Computed mutants of a nanobody against a penicillin-binding protein transpeptidase domain-containing protein

The target is a bacterial penicillin-binding protein transpeptidase domain-containing protein.

Target sequence: MNLNKMVRTSADNFWLEGDIRISAKEQIDFLKKVYNEEYNFKEDYYKILKDLMVEEKNSEYTLSGKTGWAQRINPQIGWHVGYVETAKDTWFFACNLDIRQNSDAEYRKEIVLMYLKELNIIE

Starting nanobody, numbered sequentially along the chain: EVKLVESGGGLVQPGGSLRLSCAASGSFIIFLLMGWYRQTPGKQRDLVADIIDEDNIRYGDSVKGRFTISRDNTKNTVYLQMNSLKPEDTAVYYCYGEGLGFNSYWGQGTQVTVSS

Predicted complex (target, then binder):
């Protein structure tokens, strides 16, 4: 199984500006372990989390994730962390963007879809 | 709504011990990281300890060797065993959780007072 991910370089900046403990890689590593049920959480916890994460499903793919918005740092950072399942493979991502005005937060989901299309993972 | 609920705080003499616990309630969530911060009046919150798993634990310098953090994923609960308590450990202790997507959650805090 090819475990690909998309990580934005602004993650390297977090420890310099404050209390950000967790990197994008650590979010992806956690998510992979949840996906593969490698922790000792109860079995129904995995099902509940995976069901809650589904954002979009069609005949080509299922997109699952969680958005976030780190508002206590400057510039603010919008996040979208998740995975996409296609017939062929599962791709894990952690994407961010600077939020300089509130309307920028809407792009947290759109930027992931843009990259997935550019990489020919989805149509 | 996700709530983190602390328990186990209280008054203890120097040299004594306390065990804090923190559990999630309300809406379902799994935390990547759970931990504890503490705050005294007029100061910022300081890291006490946090944990992802047994191989990824962090302690503040002033508590290392005296406090032990642990986590029970079957109960979605984090614990802090505080031994050899000193007056300078007196603070409000806050439970902290980091969820997927860099979302942070804080408890309401529990008072720990170390005094004769």

All structures and outcomes below are computed by a structure prediction model, not measured, and real binding may differ.

1. The first mutant carries a single swap in CDR1, Ile30Leu. Its predicted affinity is essentially unchanged, so the starting nanobody remains the working design. Binder Ile30 sits against target Phe30, Phe41, Tyr45 and Leu49, a greasy and partly aromatic patch. Leu30 stays on Phe41, Tyr45 and Leu49 but loses Phe30. The two side chains are similar in size and equally nonpolar, which probably explains why so little changes.

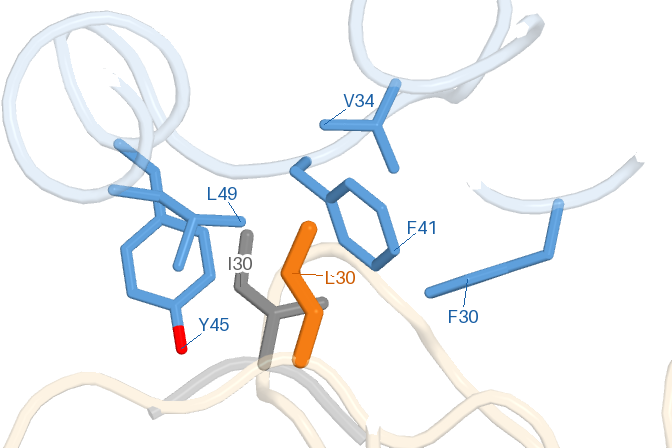
Close-up of Ile30Leu with the old side chain in gray, the new one in orange and target residues Phe30, Val34, Phe41, Tyr45 and Leu49 in blue. In every panel, a dashed line is a polar contact in that particular model; only those that persist from model to model count as bonds in the text.

2. The second mutant pairs two CDR3 swaps, Leu100Tyr + Asn103Gln. It is predicted to weaken binding, and the working design stands. Leu100 packs against target Leu31, Met53, Lys66 and Val81; Tyr100 keeps Met53 and Lys66, adds Leu49, and gives up Leu31 and Val81. The Asn103 side chain hydrogen-bonds to the backbone of target Thr67, whereas Gln103 only lies against Lys66. The polar hydroxyl of tyrosine may suit this nonpolar pocket less well, but the two swaps cannot be separated.

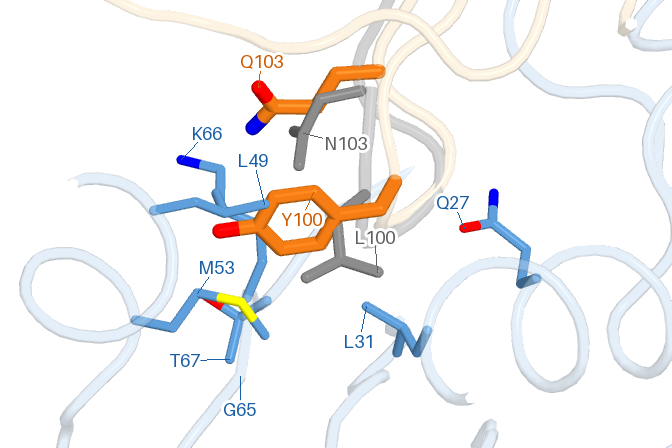
Close-up of Leu100Tyr and Asn103Gln with target residues Gln27, Leu31, Leu49, Met53, Gly65, Lys66 and Thr67.

3. Next comes a mutant with one swap in CDR1 and one in CDR3, Leu33Ala + Gly101Asp. It scores far below the working design, which is kept. In that design, Leu33 packs on target Arg21 and Ile22, and the backbone of Gly101 hydrogen-bonds to target Gln27. The model finds no dependable placement for the mutant, so its new contacts cannot be read. One plausible cause is the bulk and charge that aspartate brings to a position where glycine has no side chain, though the loss of Leu33 may contribute.

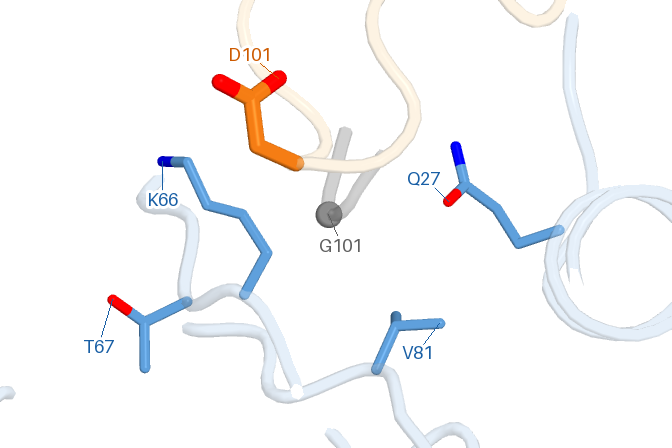
Close-up of Gly101Asp, laid onto the earlier design's pose, with target residues Gln27, Lys66, Thr67 and Val81.

4. Asp50Glu in CDR2 is combined with Asn103Trp in CDR3. By the score this mutant is inferior, and the working design is unchanged. Asp50 forms a salt bridge with target Arg21; Glu50 carries the same charge but makes only marginal contact with Ile20 and Arg21. Trp103 still hydrogen-bonds to the Thr67 backbone and also packs on Lys66. Elsewhere, the backbone hydrogen bond from Gly99 to target Gln27 disappears. The longer acid may be poorly placed for Arg21, but the pair does not show which swap does the harm.

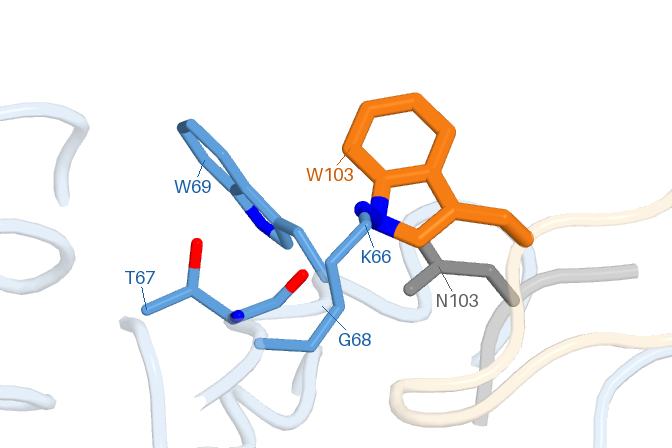
Close-up of Asn103Trp with target residues Lys66, Thr67, Gly68 and Trp69.

5. Asp50Asn in CDR2 is joined to Phe102Val in CDR3. This mutant is predicted to strengthen binding and becomes the working design. Asn50 has no lasting contact with the target, so the salt bridge to Arg21 is gone. Phe102 lies across target Ile22, Ser23, Ala24, Gln27, Trp79 and Val81, while the smaller Val102 touches Leu16, Ala70 and Trp79. Asp53 of the binder gains a hydrogen bond to target Tyr39. On paper the direct losses outweigh the gains, so the contacts do not explain the improvement, nor can it be assigned to either swap.

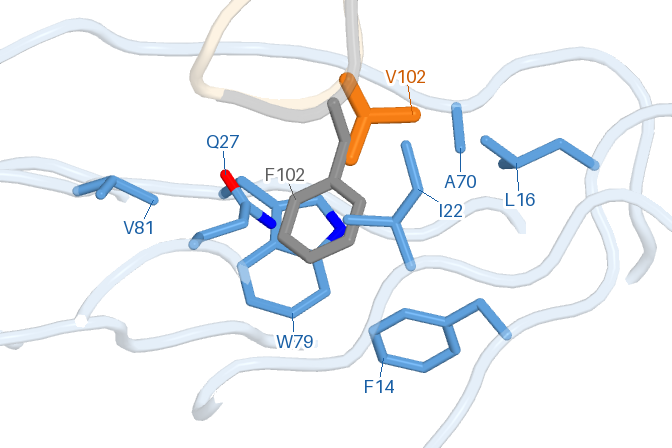
Close-up of Phe102Val with target residues Phe14, Leu16, Ile22, Gln27, Ala70, Trp79 and Val81.

6. Two CDR2 swaps follow, Ile52Ala + Arg58Leu. Predicted affinity is lower, and the mutant is set aside. In the working design Ile52 packs on target Glu26 and Phe30, and Arg58 just reaches Arg21. Neither Ala52 nor Leu58 holds a steady contact, and Asp53 loses its hydrogen bond to target Tyr39. Alanine is probably too short to replace the nonpolar contact of isoleucine, although Arg58Leu may share the blame.

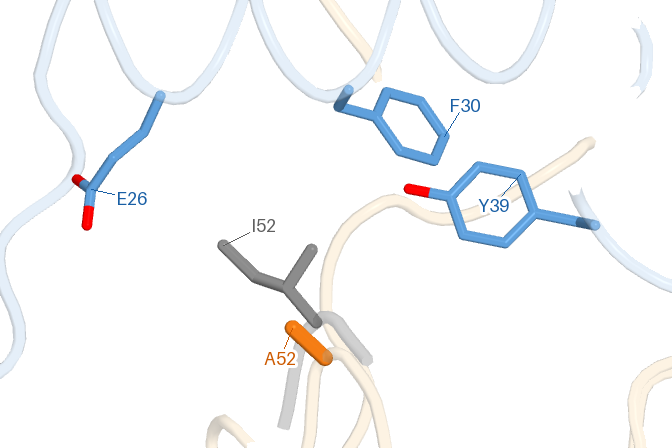
Close-up of Ile52Ala with target residues Glu26, Phe30 and Tyr39.

7. Arg58Leu appears again, now with Asp55Leu, also in CDR2. The mutant scores below the working design, which is retained. Position 55 has no steady contact with the target before or after the swap, and Leu58 gives up the slight approach of Arg58 to target Arg21. Asn73 gains a hydrogen bond to target Asn40, while Asp53 no longer packs on Tyr39. These small shifts do not clearly account for the result.

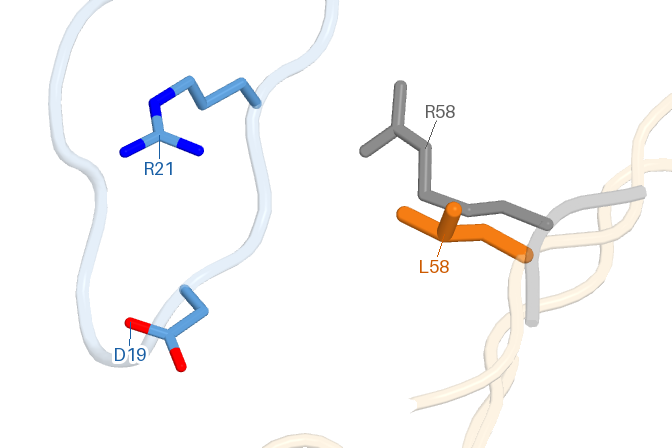
Close-up of Arg58Leu with target residues Asp19 and Arg21.

8. Asp53Gln in CDR2 is tested together with Gly101Leu in CDR3. The mutant is far inferior by the score, and the working design stays. There, Asp53 makes a salt bridge with target Lys33 and a hydrogen bond to Tyr39, while the backbone of Gly101 hydrogen-bonds to Gln27 and to the backbone of Gly68. No reliable pose emerges for the mutant. Glutamine is neutral and cannot keep the salt bridge, which may explain part of the loss; leucine's added bulk at position 101 is another candidate.

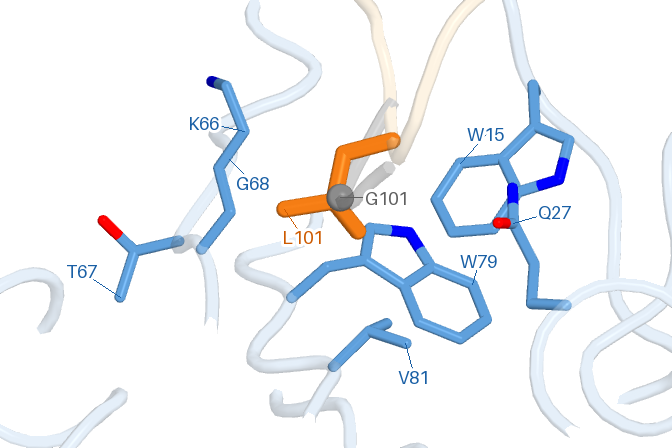
Close-up of Gly101Leu with target residues Trp15, Gln27, Lys66, Thr67, Gly68, Trp79 and Val81.

9. A single CDR3 swap, Asn103Asp, makes up the next mutant. It scores above the working design and replaces it. Asn103 has only weak contact with target Lys66 and Thr67 at this stage, whereas Asp103 forms a salt bridge with Lys66. Asn73 also gains a hydrogen bond to target Asn40, and Asn76 loses its packing on Tyr45. A negative charge facing a lysine is the likely source of the predicted gain.

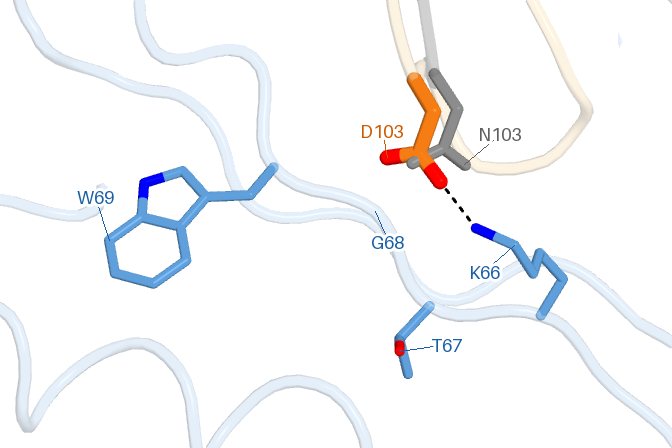
Close-up of Asn103Asp with target residues Lys66, Thr67, Gly68 and Trp69.

10. Arg58Glu, in CDR2, is tried alone. The swap is predicted to weaken binding and is not carried forward. In the current working design, the Arg58 side chain hydrogen-bonds to the backbone of target Arg21 and forms a salt bridge with Glu26. Glu58 has no steady contact with the target, and Trp106 loses its packing on Ile20. Reversing the charge puts an acid near the acidic Glu26, which probably turns an attraction into a repulsion.

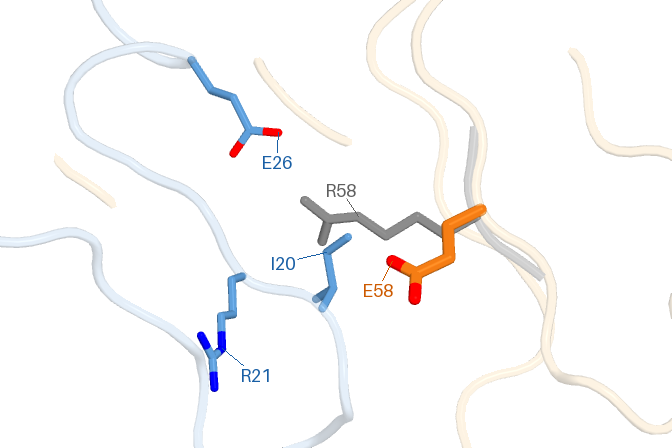
Close-up of Arg58Glu with target residues Ile20, Arg21 and Glu26.

11. Leu32Lys in CDR1 is paired with Arg58Tyr in CDR2. Predicted affinity falls, and the working design remains. Leu32 packs on target Ile22, Gln27 and Phe30; Lys32 keeps Ile22 and Phe30 and gains a hydrogen bond to Gln27. Tyr58 barely meets Glu26, so both polar contacts of Arg58 are lost. Since tyrosine lacks arginine's positive charge, that loss may matter more than the change at position 32, but the pair leaves this open.

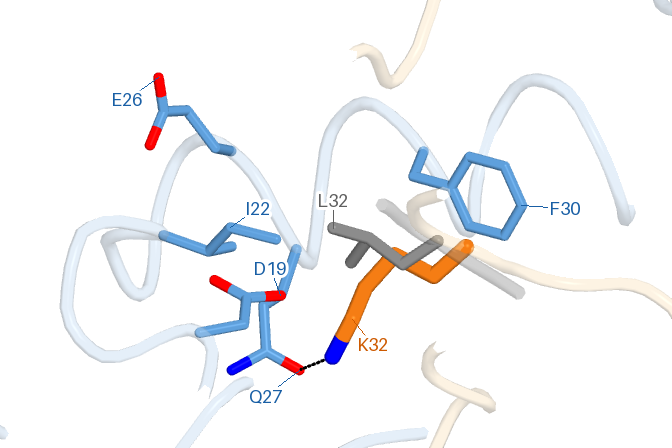
Close-up of Leu32Lys with target residues Asp19, Ile22, Glu26, Gln27 and Phe30.

12. Ile30Asp in CDR1 is combined with Gly101Ser in CDR3. This mutant scores far below the working design and is dropped. Ile30 packs on target Phe30, Phe41, Tyr45 and Leu49, and the Gly101 backbone hydrogen-bonds to Gln27. The model gives no trustworthy pose for the mutant. A charged aspartate is likely to be costly in such a nonpolar patch, though the serine at position 101 may also do harm.

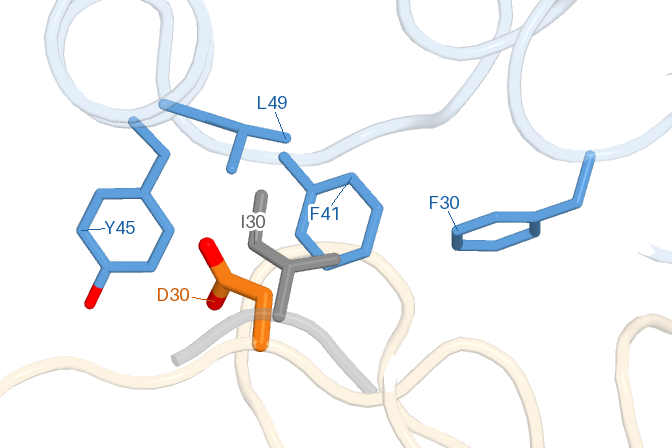
Close-up of Ile30Asp, laid onto the earlier design's pose, with target residues Phe30, Phe41, Tyr45 and Leu49.

13. The next mutant joins Leu32Ala in CDR1 to Tyr96Asp in CDR3. It is superior by the score and becomes the working design. Ala32 keeps only Phe30 of the target residues that Leu32 touched, giving up Ile22 and Gln27. Tyr96 packs on target Ile20, while Asp96 forms a salt bridge with Arg21. Around them, Leu33 gains packing on Arg21, and Ile52 on Ile22 and Phe30. The new charge pairing is a reasonable source of the gain, but the smaller residue at position 32 may contribute too.

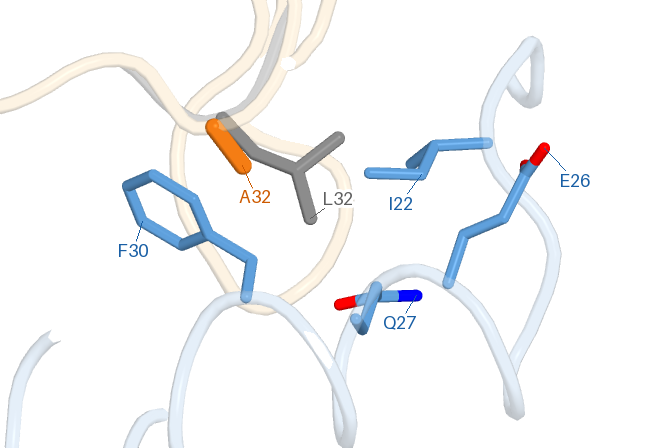
Close-up of Leu32Ala with target residues Ile22, Glu26, Gln27 and Phe30.

14. Ala32Leu, which restores the earlier CDR1 residue, is combined with Glu98Gln in CDR3. The mutant is predicted to bind less well, and the working design is kept. Leu32 regains target Ile22 and Gln27, but Leu33 loses Arg21 and Ile52 loses Ile22. Glu98 forms a salt bridge with Arg21; Gln98, being neutral, packs on Ile22 instead. Loss of that charge pairing may weaken the interface, but this mutant alone cannot separate it from the effect of Leu32.

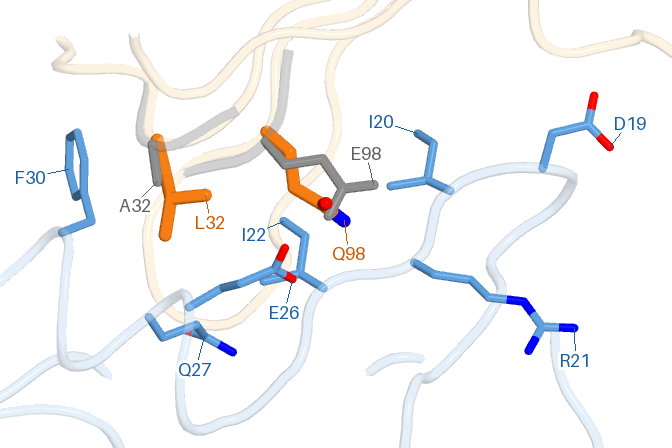
Close-up of Ala32Leu and Glu98Gln with target residues Asp19, Ile20, Arg21, Ile22, Glu26, Gln27 and Phe30.

15. Two CDR1 swaps are made together, Ile30Leu + Ala32Leu. The mutant falls far below the working design, which does not change. Leu30 keeps target Phe30, Phe41 and Leu49 but loses Tyr45. Leu32 again reaches Ile22 and Gln27, while Ile52 gives up both Ile22 and Phe30. The larger side chain at position 32 may crowd its neighbours, yet the contacts do not explain so large a drop.

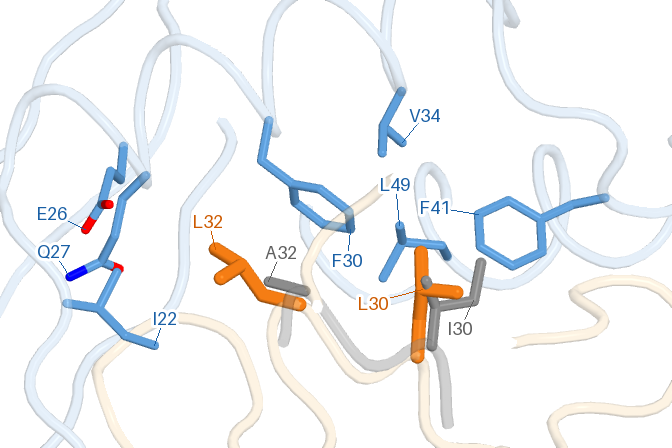
Close-up of Ile30Leu and Ala32Leu with target residues Ile22, Glu26, Gln27, Phe30, Val34, Phe41 and Leu49.

16. Asp53Ile in CDR2 is paired with Asp96Asn in CDR3. Predicted affinity is far lower, and the mutant is rejected. Ile53 packs on target Phe30 and Tyr39 but loses the salt bridge to Lys33 and the hydrogen bond to Tyr39. Asn96 barely meets Ile20, and the salt bridge from Asp96 to Arg21 is gone. Both swaps remove a negative charge that faces a positive target residue, which likely underlies the loss, in shares that remain unknown.

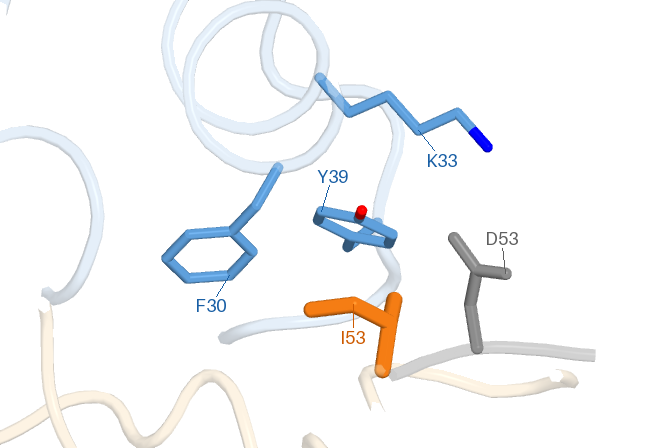
Close-up of Asp53Ile with target residues Phe30, Lys33 and Tyr39.

17. Ala32Leu is finally tested alone. It is predicted to weaken binding, so the working design stands. Leu32 packs on target Ile22, Gln27 and Phe30, where Ala32 touches only Phe30, but Ile52 loses its packing on Ile22 and Phe30. The bulkier side chain probably displaces Ile52, so more contact at position 32 does not mean a better interface overall.

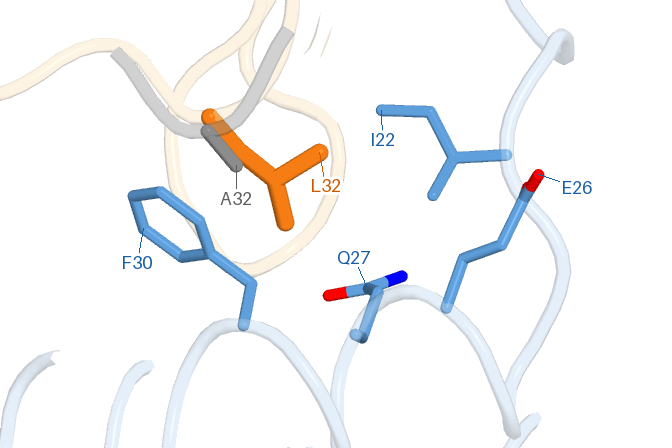
Close-up of Ala32Leu with target residues Ile22, Glu26, Gln27 and Phe30.

The best design overall is the mutant from paragraph 13. It differs from the starting nanobody by Leu32Ala, Asp50Asn, Tyr96Asp, Phe102Val and Asn103Asp, and its predicted affinity is far higher.

Final sequence: EVKLVESGGGLVQPGGSLRLSCAASGSFIIFALMGWYRQTPGKQRDLVANIIDEDNIRYGDSVKGRFTISRDNTKNTVYLQMNSLKPEDTAVYYCDGEGLGVDSYWGQGTQVTVSS

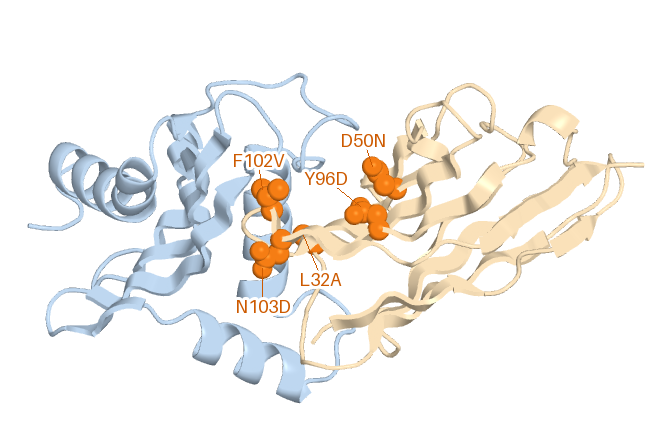
The whole final complex, with the target in pale blue, the binder in pale orange and the side chains that differ from the start as orange spheres.

For this target, the predictions favor a nonpolar core edged by well-placed charges. Ile30 serves the patch formed by target Phe30, Phe41, Tyr45 and Leu49. Leucine is tolerated there in the starting nanobody but not clearly in the later design, and aspartate appears in a mutant that fares far worse. Ile52 and Leu100 also seem best left nonpolar, although both were changed only alongside other residues. At position 32, small alanine is favored over leucine in the final design, where the swap was tested alone.

Acids suit the basic target residues. Asp103 facing Lys66 has the clearest support, because it was tested alone. Asp53 facing Lys33, and Asp96 and Glu98 facing Arg21, fit the same pattern with less certainty. An acid is not needed everywhere, since Asn50 belongs to the best design. Arg58 should stay basic near Glu26: glutamate alone is predicted to weaken binding, and leucine and tyrosine appear only in weaker mutants.

Gly101 is best left alone. Aspartate, leucine and serine there all accompany large predicted losses, though always with a second swap. The main things to avoid are a charge in the nonpolar patch, the loss of an acid that faces Lys33 or Arg21, and extra bulk that gains its own contacts at a neighbour's expense.